The target is a polyketide cyclase from Pseudomonas.

Target sequence: MPGPDGCLIASGSRTKVHKIASYNQILESENMTLQLPDVVQAYFAVTNGGDAAQLASCFCSDATVSDERKTYEGTTAIEAWQQEARRAFIYQVQPLHALQGQGRLTVIARLVGNFPGSPVQLSHVFTLEGGRIRSLEITPC

Starting minibinder sequence: MPLSKEERFQELIRRMRELTKERNRTLAELARRGEPEAERKARQEFARRDREIDEEMRRVENE

All structures and binding effects described here come from computational prediction, and none has been measured.

Once K5M, I13Y and M16L are made in the binder's first helix, the predicted interaction with the target is undermined. Originally, K5 rests against target L99, I13 against I108, and M16 against I108, Q121 and C141. The variant cannot be placed reliably, and the loss can't be assigned to one replacement. The starting sequence remains the working design.

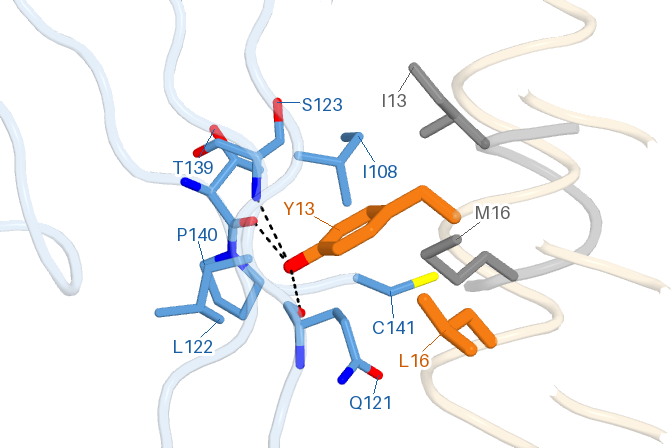
I13Y and M16L near target I108, Q121 and C141, with old side chains gray, new ones orange and target residues blue. Throughout, dashed lines are the polar contacts of just the one model drawn; the text follows the consensus of the predictions, so the two can differ.

When E6I is applied, predicted binding stays about the same. Both glutamate and isoleucine lie against target L99, so a more hydrophobic side chain seems to add little here. E6 stays.

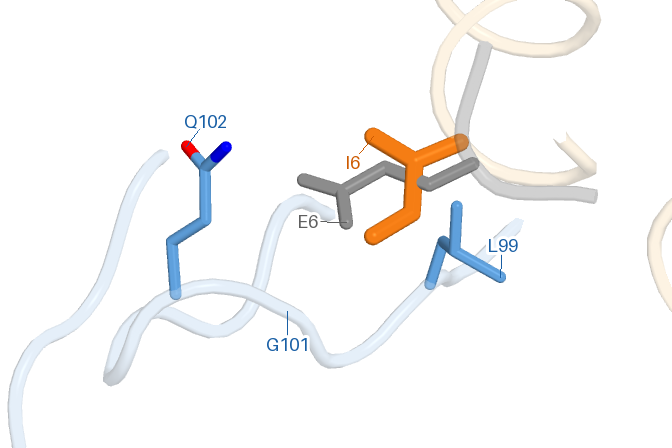
E6I beside target L99, G101 and Q102.

Following F9Y, the complex is predicted to be much less stable. Binder F9 sits against target H97, A98, L99, T106 and I108, a largely nonpolar patch of strand surface, while the tyrosine variant has no dependable binding mode. The added hydroxyl may lack room or a hydrogen-bond partner. F9 is kept.

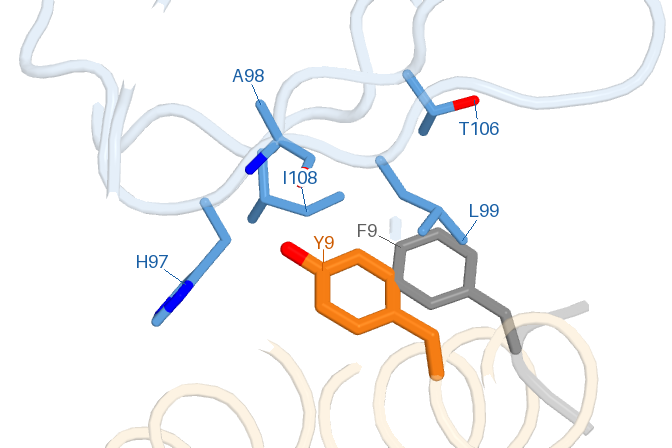
F9Y with target H97, A98, L99, T106 and I108.

In the D54E variant, predicted binding is far weaker than in the working design. D54, on the binder's second helix, touches target H97 and hydrogen-bonds to it. Glutamate carries the same charge one carbon farther out, which may spoil that geometry, but the variant gives no trustworthy placement to check. It is dropped.

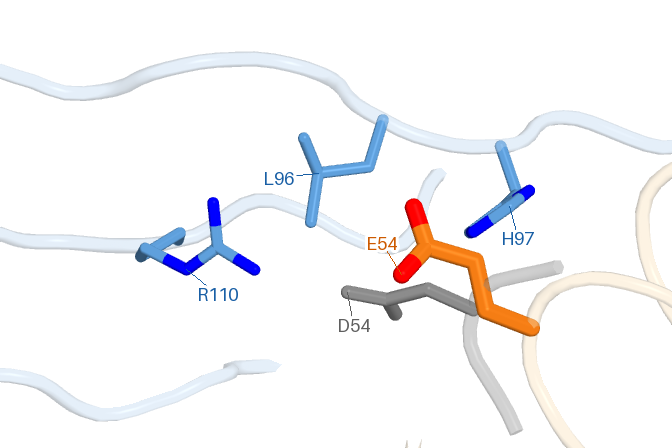
D54E near target L96, H97 and R110.

For M57Q, predicted binding is much lower. Binder M57 leans against target H97, and with glutamine there the model finds no convincing complex. The side chains are similar in length, so the likely problem is a polar amide where a nonpolar surface is needed. M57 stays.

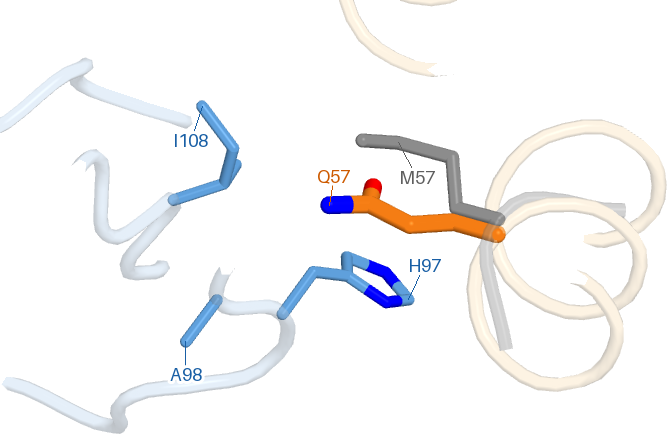
M57Q overlaid on the earlier design's pose, with target H97, A98 and I108.

The verdict on K5Q is a predicted improvement. Lysine and glutamine both rest against target L99, so the contacts don't explain the gain, although a neutral residue may be more comfortable beside leucine. K5Q enters the working design.

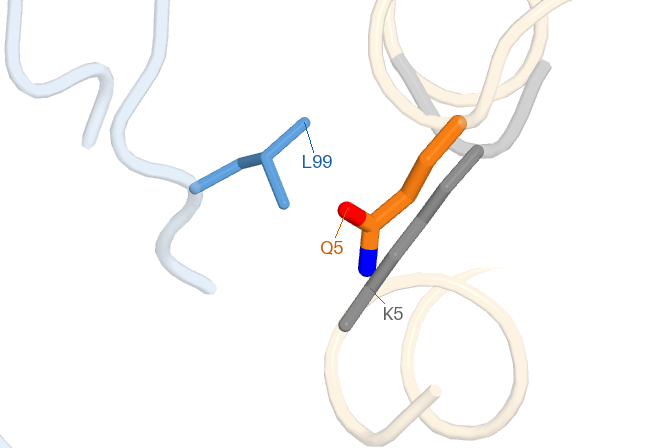
K5Q beside target L99.

Once D54H is made, the predicted interaction is greatly strengthened. In the working design, D54 touches and hydrogen-bonds to target H97 and forms a salt bridge with R110. Histidine keeps the H97 interactions, gives up the salt bridge and adds a hydrogen bond to target Q121. Elsewhere, binder T20 gains a hydrogen bond to the backbone of target C141, while binder D50 loses its salt bridge with R110 and I13 loses contact with C141.

An imidazole ring can both donate and accept hydrogen bonds, which plausibly suits it to linking H97 and Q121. Since glutamate fared badly here, extra reach alone is apparently not enough. D54H is carried forward.

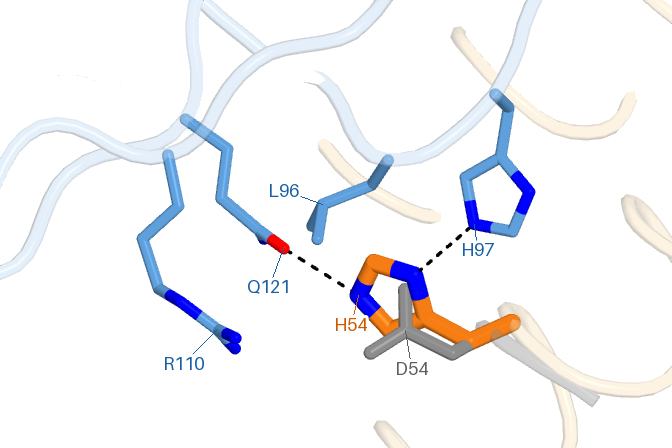
D54H among target L96, H97, R110 and Q121.

When E6M, M57F and E61V are applied together, binding is expected to weaken. M6 still touches target L99 but lacks the salt bridge that E6 makes with R104. F57 covers H97 and I108, as methionine does in the working design. E61 lies against target H97 and hydrogen-bonds to it and to the A98 backbone, whereas V61 only grazes A98. Binder H54 also loses its bond to Q121. The combined loss of polar interactions may explain the decline, but no single replacement is isolated. The set is dropped.

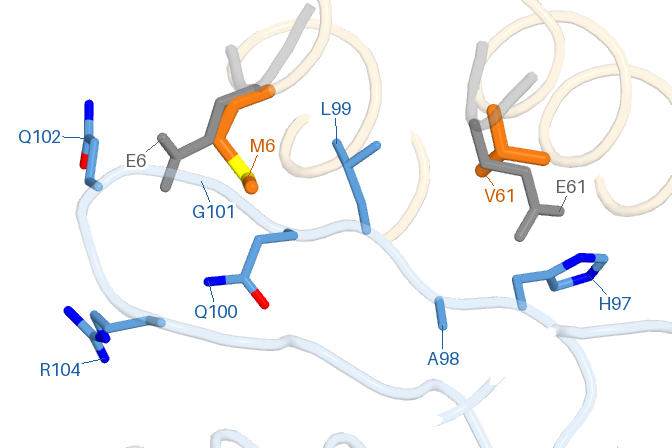
E6M and E61V along target H97, A98, L99 and R104.

Following I13F, R17Y and M57T, the modelled complex is much less stable. Beforehand, I13 and M57 both meet target I108, M57 also meets H97, and R17 touches C141 while hydrogen-bonding to the P140 backbone. The variant adds two bulky rings, removes a positive charge and shortens position 57. It has no reliable placement, and any of these changes could be responsible. None is kept.

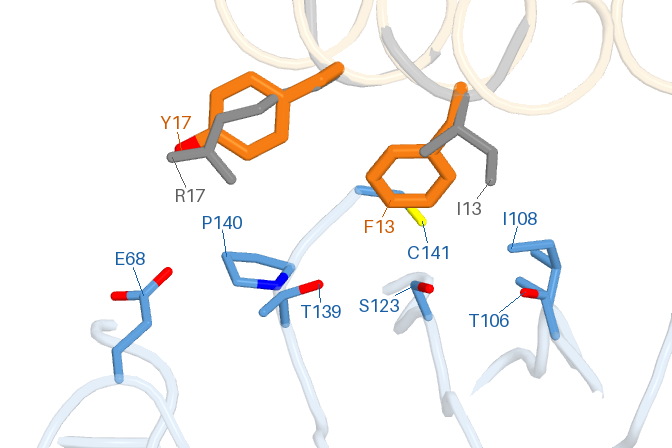
I13F and R17Y overlaid on the earlier design's pose, near target I108, P140 and C141.

In the R32A variant, predicted binding is about as strong as in the working design. Neither side chain at this first-helix position has lasting contact with the target. Binder R58 picks up a contact with target H97, to no evident benefit. R32 stays.

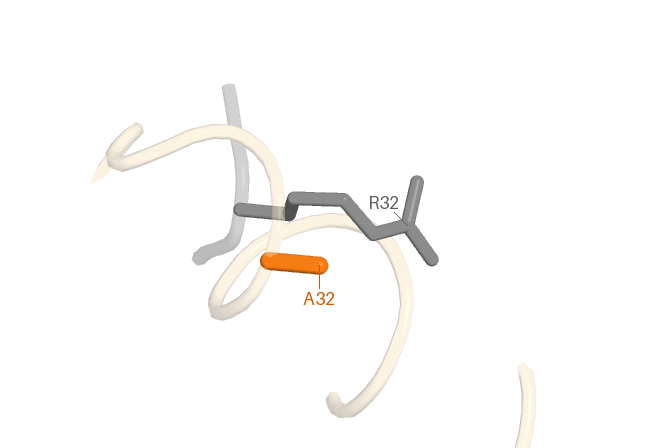
R32A, with no target residue close enough to draw.

For E6I, M16F and E61T together, predicted binding is far lower. I6 keeps the contact with target L99 but cannot form the R104 salt bridge. F16 touches Q121 and C141 but loses methionine's contact with I108. T61 only brushes H97 and A98, without glutamate's hydrogen bonds. E6I alone was neutral in an earlier design, which casts some suspicion on the other two replacements or on the combination. The working design is unchanged.

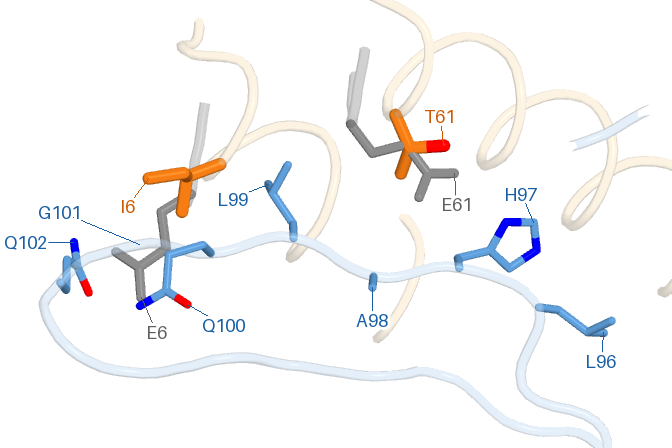
E6I and E61T along target H97, A98, L99 and Q102.

With F9N, the verdict is a severely impaired binder, as predicted by the model. Of the patch that phenylalanine covers, asparagine reaches only target L99, and the binder shifts. Binder R17 gains a hydrogen bond to the backbone of target C141, and R23 gains bonds to the backbones of G117 and P119. Meanwhile Q5 and E6 leave L99, and M16 leaves Q121. Together with F9Y, this suggests that a large, fully nonpolar side chain holds the helix in position, and that the new hydrogen bonds cannot substitute for it. F9 stays.

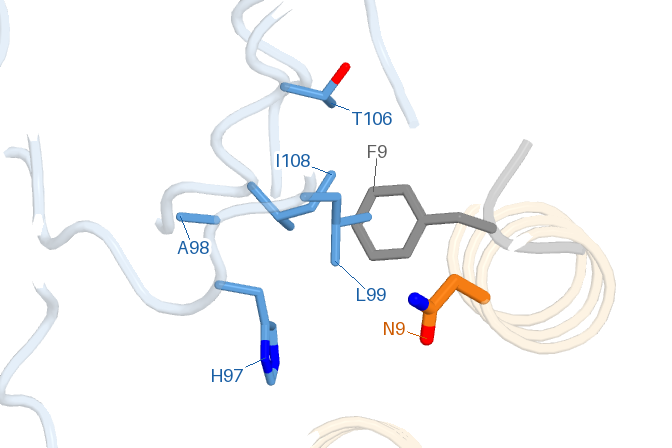
F9N with target H97, A98, L99, T106 and I108.

Once N24H, D50N and E61V are made, the predicted interaction is strengthened. Binder position 24 has no persistent target contact before or after. D50 only skims target Q121, whereas N50 hydrogen-bonds to it, perhaps because an amide can donate as well as accept. V61 gives up glutamate's interactions with H97 and the A98 backbone and settles against L99, a reasonable nonpolar pairing. Binder F9 loses its contact with A98.

E61V also appeared in a variant that fared worse, so its value may depend on the accompanying replacements. None can be credited alone, and all three join the working design.

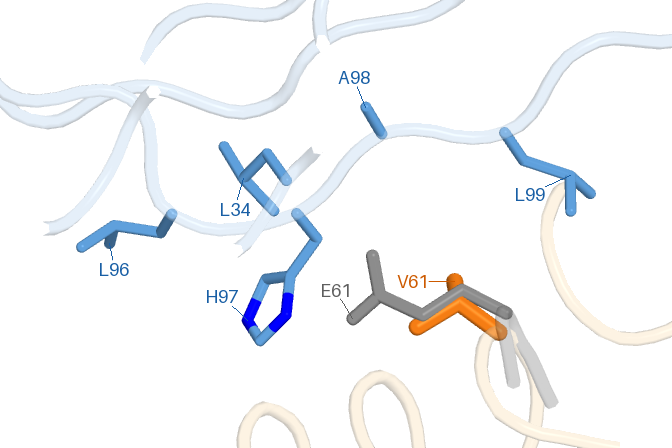
E61V near target H97, A98 and L99.

When R43K is applied, predicted binding is essentially unchanged. This second-helix position keeps its positive charge, and neither residue engages the target consistently. R43 is retained.

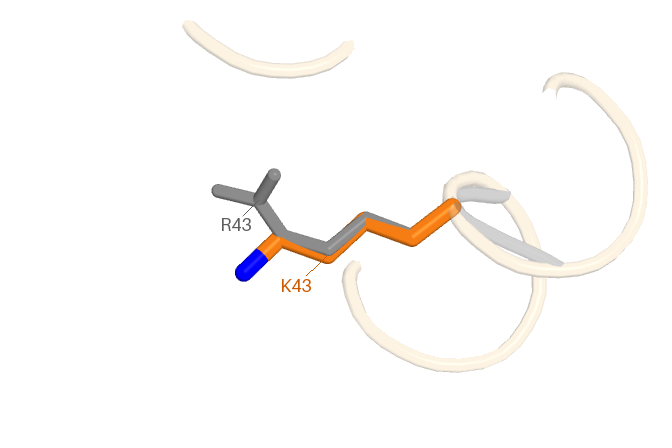
R43K with the old binder overlaid on the new pose, and no target residue close enough to draw.

Following R58A, the complex is predicted to be about equally stable. Arginine and alanine both make only glancing contact with target H97, so the long side chain seems to contribute little. The replacement is not adopted.

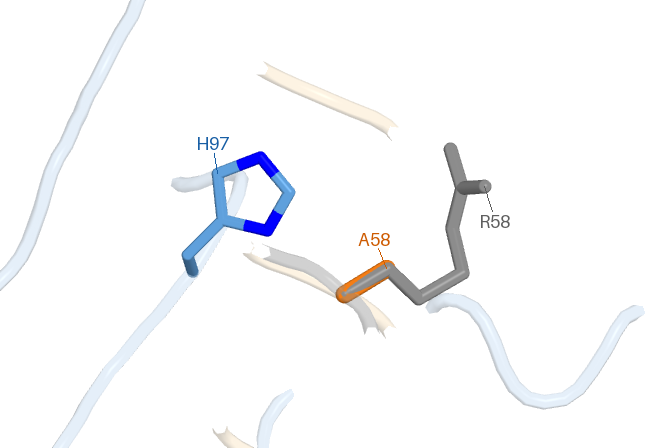
R58A beside target H97.

In the variant with R17E, R23L and R43K, predicted binding is far weaker than in the working design, and no credible complex emerges. Binder R23 and R43 have no regular target contacts, and R43K alone was neutral. That makes R17E the leading suspect, though it is not isolated. Arginine lies against target C141 and donates a hydrogen bond to the P140 backbone, which a negatively charged glutamate would be unable to do. The set is dropped.

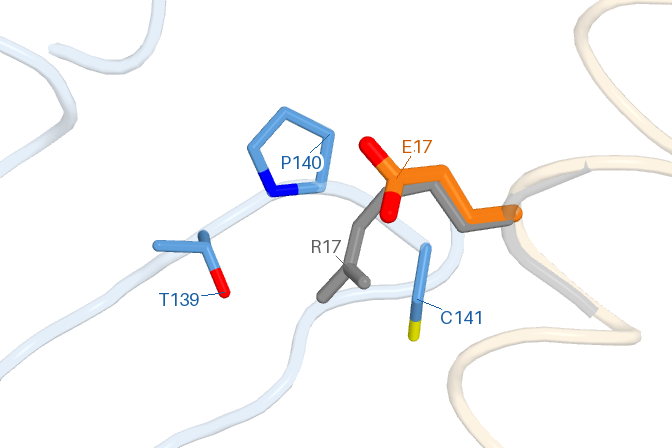
R17E overlaid on the earlier design's pose, with target T139, P140 and C141.

For M16L, predicted binding holds about steady. Leucine touches target Q121 and C141 just as methionine does, so either medium-sized nonpolar residue seems to serve. This hints that M16L was not the main problem in the first variant, though the surrounding sequence has since changed. M16 stays.

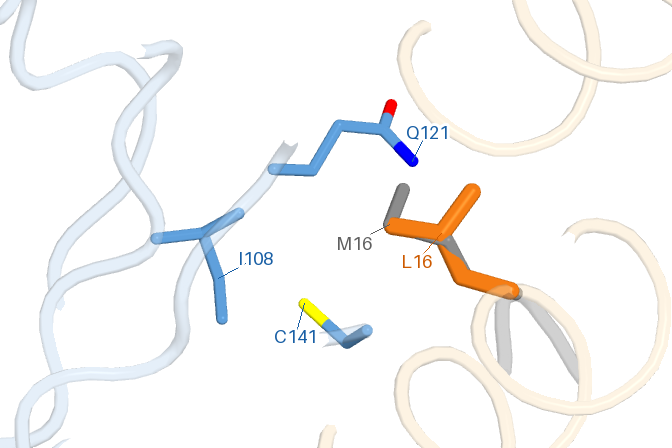
M16L with target I108, Q121 and C141.

The verdict on R17L is a large predicted loss of binding. Arginine's contact with target C141 and hydrogen bond to the P140 backbone give way to a variant with no reliable placement. Leucine offers a nonpolar surface but no donor or charge, which suggests that the guanidinium group matters here. That reading also fits the variants containing R17Y and R17E. R17 is kept.

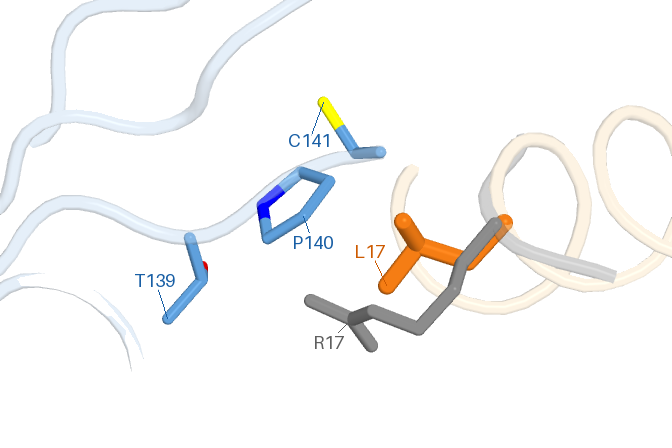
R17L overlaid on the earlier design's pose, with target T139, P140 and C141.

The best design overall carries K5Q, N24H, D50N, D54H and E61V. It has a confidently modelled interface and is predicted to bind far better than the start.

Final sequence: MPLSQEERFQELIRRMRELTKERHRTLAELARRGEPEAERKARQEFARRNREIHEEMRRVVNE

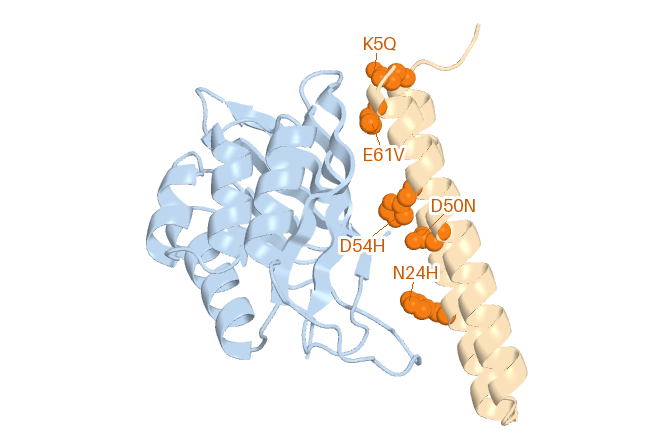
The whole final complex, with the target pale blue, the binder pale orange and side chains that differ from the start as orange spheres.

Against this target, the predictions favor a nonpolar center over the strand surface, with well-placed hydrogen bonds around it. On the binder's first helix, F9 covers target H97, L99 and T106, and I13 meets I108. Position 16 takes methionine or leucine against Q121 and C141. R17 and T20 hydrogen-bond to the backbone of P140 and C141, respectively. Near L99, glutamine is preferred to lysine at binder position 5. E6 touches L99, G101 and Q102 and pairs with R104, although isoleucine was tolerated there early on.

On the second helix, the clearest predicted gain comes from histidine at 54, linking target H97 and Q121, with M57 alongside covering H97 and I108. N50 bonding to Q121 and V61 against L99 are supported only as part of a group with N24H. Binder positions 32, 43 and 58 are indifferent to the replacements tried.

The predictions argue against tyrosine or asparagine at 9, glutamate at 54, polar residues at 57 and removing the arginine at 17. Aromatic residues at 13 and 16 also appear only in variants with poorer predicted binding, but always alongside other replacements, so that warning is less certain.